# Shaping a minibinder for MTH_637

Our target is MTH_637, a UPF0235 protein from Methanothermobacter thermautotrophicus. The site is mostly loops, with some strand and helix, and offers a tryptophan and prolines among charged and polar side chains.

Here is the target: MITMDCLREVGDDLLVNIEVSPASGKFGIPSYNEWRKRIEVKIHSPPQKGKANREIIKEFSETFGRDVEIVSGQKSRQKTIRIQGMGRDLFLKLVSEKFGLEIP

And our 93-residue starting binder: SREIRRLFEETVELARKYSSRNLDEEIREAREALAASDSAEGEKVALQKIARVLDLADESIPEELEEEGLIELVKLDKRADRLMERVLRELRQ

A model of the two together, with the target as the first chain:
Amino acid sequence: MITMDCLREVGDDLLVNIEVSPASGKFGIPSYNEWRKRIEVKIHSPPQKGKANREIIKEFSETFGRDVEIVSGQKSRQKTIRIQGMGRDLFLKLVSEKFGLEIP
Amino acid sequence: SREIRRLFEETVELARKYSSRNLDEEIREAREALAASDSAEGEKVALQKIARVLDLADESIPEELEEEGLIELVKLDKRADRLMERVLRELRQ
Repeated sequence: MITMDCLREVGDDLLVNIEVSPASGKFGIPSYNEWRKRIEVKIHSPPQKGKANREIIKEFSETFGRDVEIVSGQKSRQKTIRIQGMGRDLFLKLVSEKFGLEIP
Repeated sequence: SREIRRLFEETVELARKYSSRNLDEEIREAREALAASDSAEGEKVALQKIARVLDLADESIPEELEEEGLIELVKLDKRADRLMERVLRELRQ
């Protein structure tokens, strides 16, 4: 299995590199962009950065049952988020189970 | 290719209209890569340079232009992704 470059464990937390895809009807984590090395994240909100950021924090926190923050890319579609108390293997299991995402 | 050249031209227009940051160096690099893009490998490099311009523009859109500018930027970024997927598929052959 190819180790993916979009995840980094830091202590008990997980850093996740994402790319935000606008206006898709509902929140989702449908795919991995292999050449950008970022997990694609669909959001409902318009692409304005403040609205997008609030939806990302809310939806990731609800999906993973953990506190979530954006640690870089507040003004970019390309963001890094931190999920507290999350490991790489559990994260991959959950996105596979909840969204069907398989990351090579 | 003709599609990648069109994407580049629209990317330059977006950068000029919405970016508060001077991107002339990055635009020049993309133009040079596009001019040298005679193969799928060359097209990959050109698309990477174009995507870099889009990434930097994304970071520099002033708040008052975000509604219009981000809508246009997202359209171009999705086009870049589709073109790159095609190029990468060709490279696997």

The binder's third and fourth helices face the site. Every structure and outcome here is computed, by predicting the complex and assessing its interface, and none is measured. Each trial mutates the best binder so far, which we call the reference.

## Trial 1: Asp77 to Thr

We begin in helix 4, with threonine in place of Asp77, and the design ranks better. The aspartate forms salt bridges with target Arg36 and Arg77, but lies near the target's negative Glu19. Threonine simply rests against Arg77, so relief from repulsion may outweigh the lost bridges. We keep it.

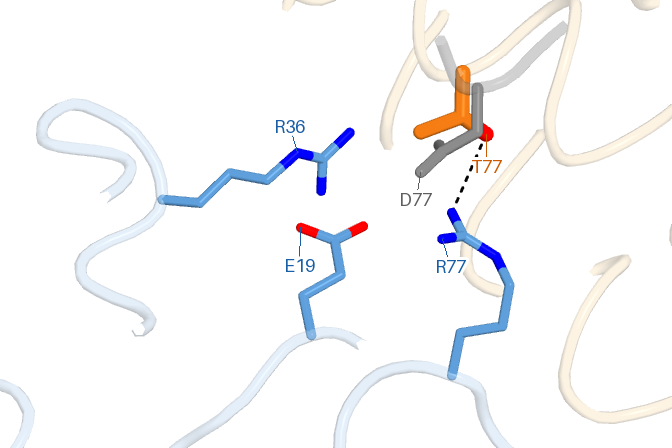
Threonine (orange) in place of Asp77 (gray), with target Glu19, Arg36 and Arg77 (blue). Dashes in these pictures mark polar contacts in a single prediction; some don't hold up in repeat predictions, and the text doesn't count them.

## Trial 2: Leu14 to Phe, Thr77 to Ser

Phenylalanine in place of Leu14, with serine in place of Thr77, ranks slightly better. Position 14, in helix 1, has no lasting target contact either way, and the smaller serine only grazes target Arg77. These contacts don't explain the gain, but both mutations carry forward.

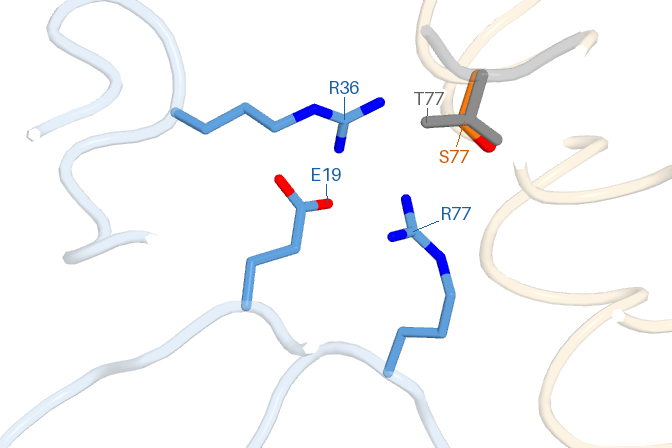
Serine in place of Thr77, with target Glu19, Arg36 and Arg77.

## Trial 3: Asp58 to Asn, Leu70 to Asp

Now take asparagine in place of Asp58 and aspartate in place of Leu70. The pair ranks far worse and is dropped. In the reference, helix 3's Asp58 bridges to target Lys49 and hydrogen-bonds to Ser76 and the Arg77 backbone, while helix 4's Leu70 covers target Pro47 and Lys49. The mutant cannot be placed reliably, perhaps because a charge and a nonpolar contact disappear together.

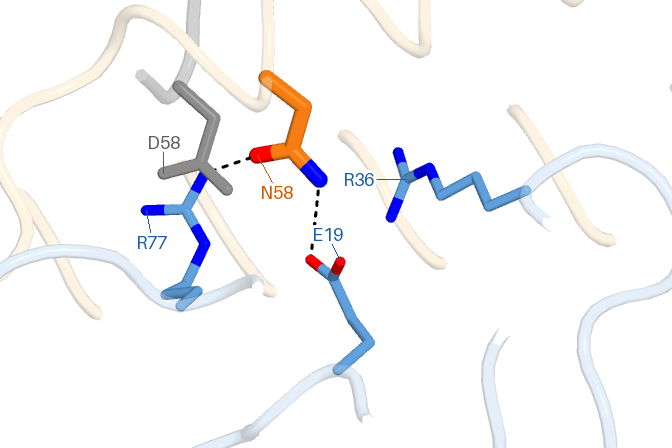
Asparagine in place of Asp58, the old binder overlaid on the new pose, with target Glu19, Arg36 and Arg77.

## Trial 4: Ala36 to Lys, Ala40 to Pro, Glu67 to Phe

With lysine in place of Ala36, proline in place of Ala40 and phenylalanine in place of Glu67, the ranking hardly moves. The first two positions lie outside the interface. The ring leans on target Pro46, Pro47 and Gln48, where glutamate only brushes the latter two, yet brings no evident benefit. The reference stands.

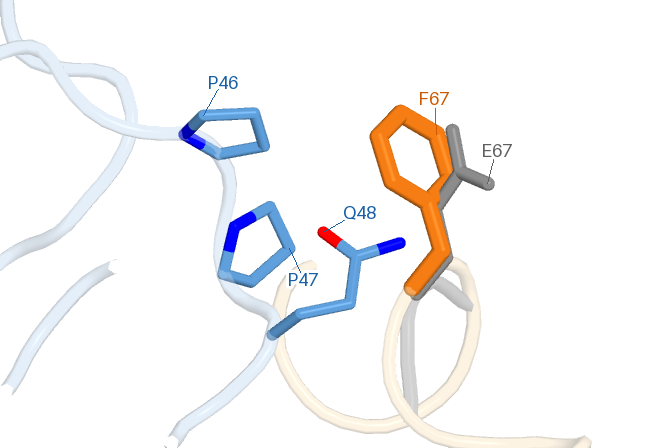
Phenylalanine in place of Glu67, with target Pro46, Pro47 and Gln48.

## Trial 5: Ser39 to Asp, Gln48 to Glu

Aspartate in place of Ser39 and glutamate in place of the binder's Gln48 rank about level with the reference. Loop position 39 doesn't engage the target, and position 48 skims target Trp35 before and after. We keep neither.

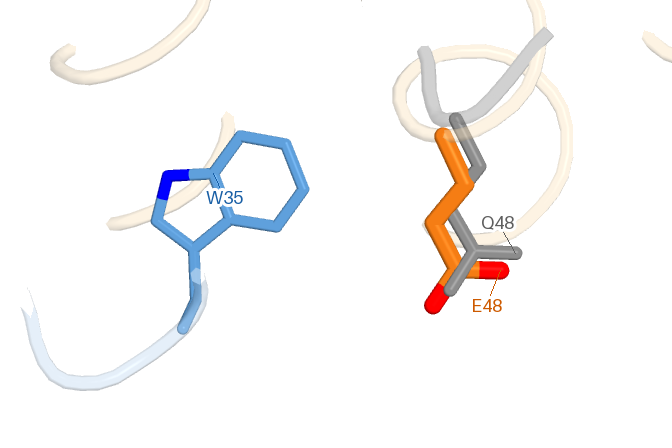
Glutamate in place of binder Gln48, with target Trp35.

## Trial 6: Leu70 to Glu, Ala80 to Val, Glu85 to Pro

Next come glutamate in place of Leu70, valine in place of Ala80 and proline in place of Glu85, all in helix 4. Together they are predicted to improve binding slightly. Glutamate preserves leucine's packing against target Pro47 and Lys49 and adds a salt bridge to that lysine. Valine reaches target Trp35, which alanine doesn't, while position 85 stays off the interface. Either gain may offset two lost contacts, Asp58's hydrogen bond to target Ser76 and Leu88's packing against Trp35. This becomes the reference.

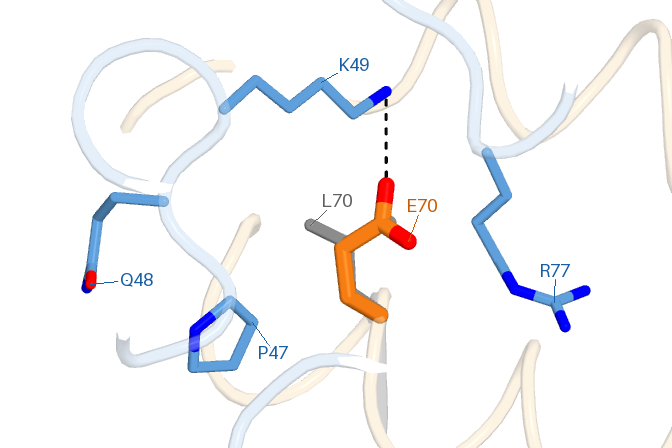
Glutamate in place of Leu70, with target Pro47, Gln48, Lys49 and Arg77.

## Trial 7: Ser77 to Gln, Asp81 to Lys

Glutamine in place of Ser77, with lysine in place of Asp81, ranks far worse. In the reference, Ser77 hydrogen-bonds to target Arg77, while Asp81 hydrogen-bonds to target Asn33 and Trp35 and pairs with Arg36. The mutant has no dependable predicted arrangement. Lysine may repel Arg36, though the longer glutamine could contribute. We discard both.

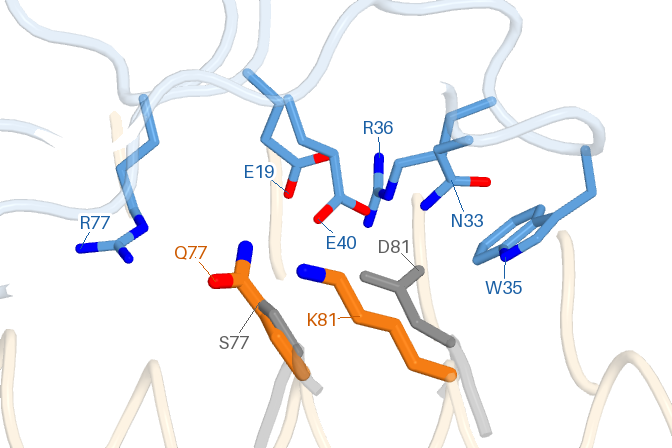
Lysine in place of Asp81 and glutamine in place of Ser77, with target Asn33, Trp35, Arg36 and Arg77.

## Trial 8: Glu29 to Lys, Asp58 to Glu, Glu67 to Asp

Lysine in place of Glu29, glutamate in place of Asp58 and aspartate in place of Glu67 are predicted to impair binding severely. Position 29 is outside the interface, and position 67 shifts from target Pro47 to Gln48. The longer acid at 58 leaves target Lys49 for Arg77, and binder Asp55 loses its bridge to target Arg36. Charge alone may therefore be insufficient at 58. The reference holds.

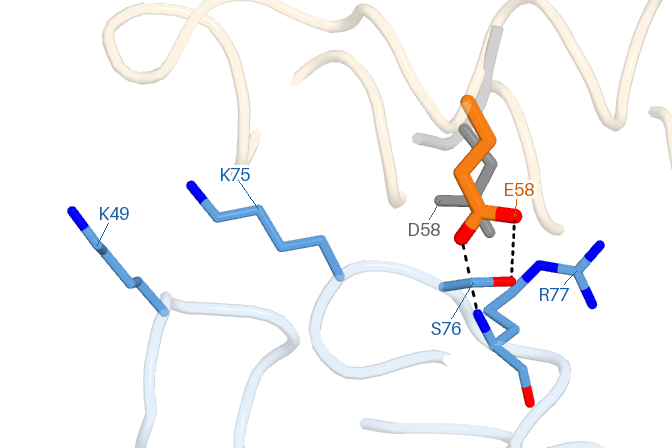
Glutamate in place of Asp58, with target Lys49, Ser76 and Arg77.

## Trial 9: Ser39 to Asp, Gln48 to Glu, Arg79 to Glu

We revisit aspartate in place of Ser39 and glutamate in place of binder Gln48, adding glutamate in place of Arg79. Predicted binding is essentially unchanged. None of these positions touches the target consistently, before or after, and we leave the mutations behind.

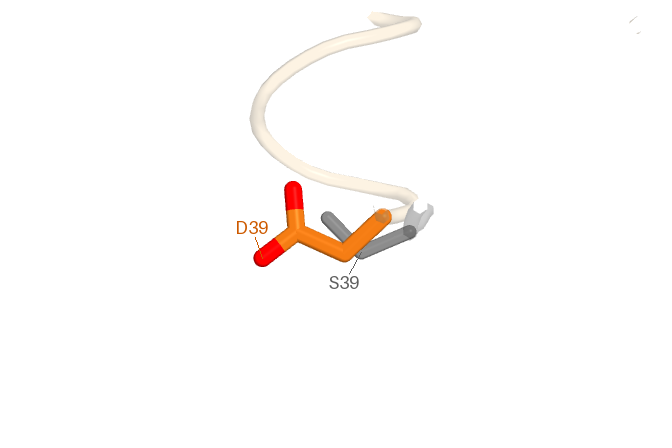
Aspartate in place of Ser39, with no target residue near enough to draw.

## Trial 10: Glu70 to Lys, Val80 to Glu, Asp81 to Glu

What about lysine in place of Glu70, with glutamate in place of both Val80 and Asp81? This ranks far worse. Position 70 loses its bridge to target Lys49. Glu80 picks up target Arg36, but Glu81 turns to target Arg77, abandoning Asn33, Trp35 and Arg36. The new salt bridges apparently cannot replace the old network, and nothing carries forward.

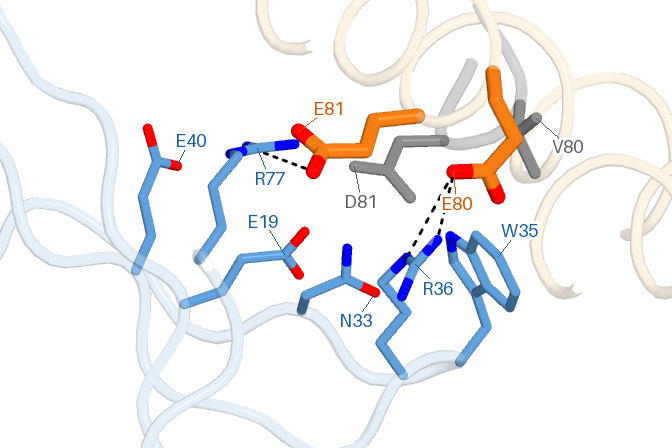
Glutamate in place of Val80 and Asp81, with target Asn33, Trp35, Arg36 and Arg77.

## Trial 11: Glu67 to Val

Valine in place of Glu67 ranks about the same. It retains contact with target Pro47 and adds Gln48, while binder Ala51 slips off target Trp35. Again, extra packing here yields no net gain, so glutamate stays.

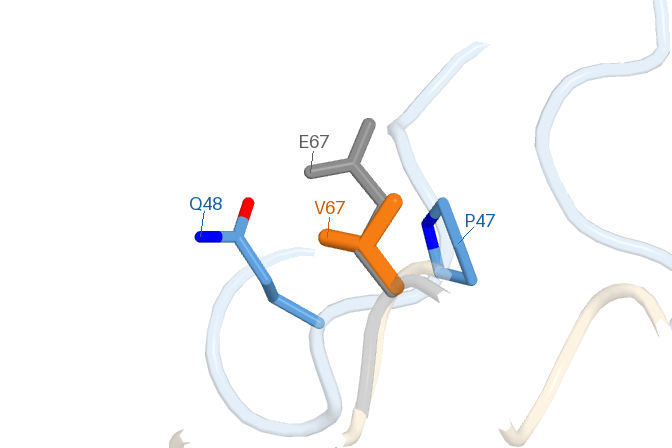
Valine in place of Glu67, with target Pro47 and Gln48.

## Trial 12: Glu70 to Ile, Leu88 to Tyr

Isoleucine in place of Glu70 and tyrosine in place of Leu88 leave the ranking much as it is. Isoleucine gives up the salt bridge but nestles against target Pro22 as well as Pro47 and Lys49. Tyrosine lies against target Trp35, which leucine scarcely reaches. Gains and losses may cancel, and we retain the reference.

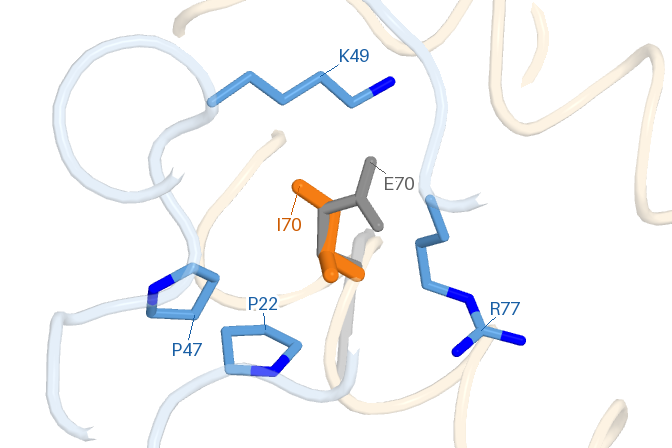
Isoleucine in place of Glu70, with target Pro22, Pro47 and Lys49.

## Trial 13: Ala36 to Gly, Glu67 to Asp, Ser77 to Thr

With glycine in place of Ala36, aspartate in place of Glu67 and threonine in place of Ser77, the design ranks worse. Threonine keeps the hydrogen bond to target Arg77 and adds packing, while Asp67 trades target Pro47 for a hydrogen bond to Gln48. That trade may hurt, or glycine, away from the interface, may loosen helix 2. All three are set aside.

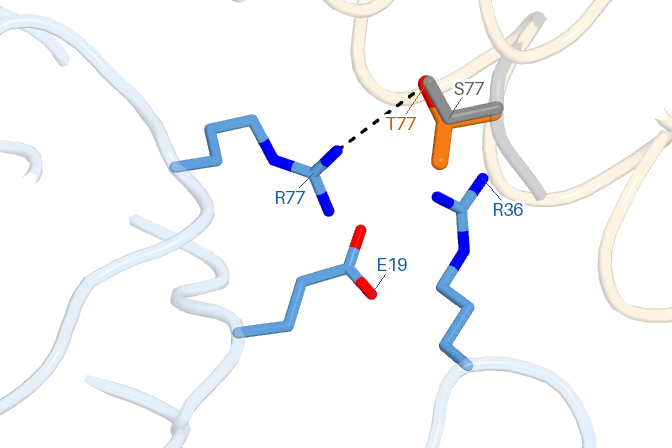
Threonine in place of Ser77, with target Glu19, Arg36 and Arg77.

## Trial 14: Asp58 to Gln, Val80 to Glu

Glutamine in place of Asp58, with glutamate in place of Val80, is predicted to impair binding greatly. Glutamine hydrogen-bonds around target Ser76 but lets go of Lys49. Glu80 stays against target Trp35 and bridges to Arg36, while binder Asp55 loses both Arg36 and Gln78. Either mutation could be responsible, and neither is kept.

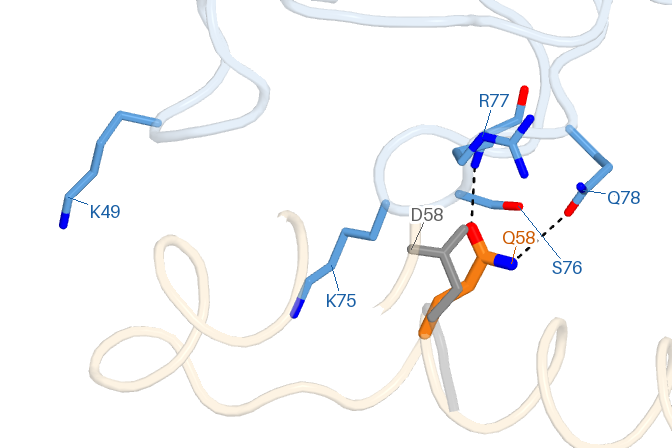
Glutamine in place of Asp58, with target Lys49, Ser76, Arg77 and Gln78.

## What this target wants

The best design comes from trial 6, carrying Phe14, Glu70, Ser77, Val80 and Pro85. It ranks far better than the start, with a confidently predicted interface.

Its sequence is: SREIRRLFEETVEFARKYSSRNLDEEIREAREALAASDSAEGEKVALQKIARVLDLADESIPEELEEEGEIELVKLSKRVDRLMPRVLRELRQ

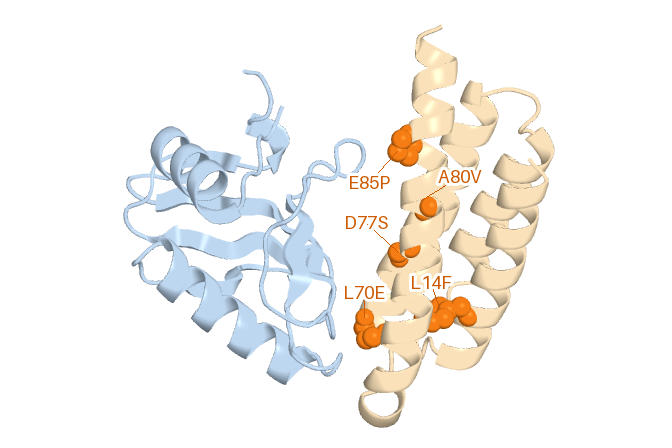
The whole final complex, target pale blue and binder pale orange, with side chains changed from the start as orange spheres.

The predictions favor two short acids on the binder: Asp58, joining target Lys49 and the Arg77 backbone, and Asp81, meeting target Asn33, Trp35 and Arg36. Binder Asp55 supports them at target Arg36 and Gln78. Position 77 does best small and neutral. Position 70 suits a side chain that can cover target Pro47 and Lys49, whether glutamate or a nonpolar one, and the binder's nonpolar Ala51, Val80 and Met84 gather around target Trp35.

The predictions argue against replacing Asp58 or Asp81, even with glutamate, and against glutamate at 80 or aspartate at 67, although each was tested only alongside other mutations. They give little reward for extra packing at 67 or added negative charge away from the interface.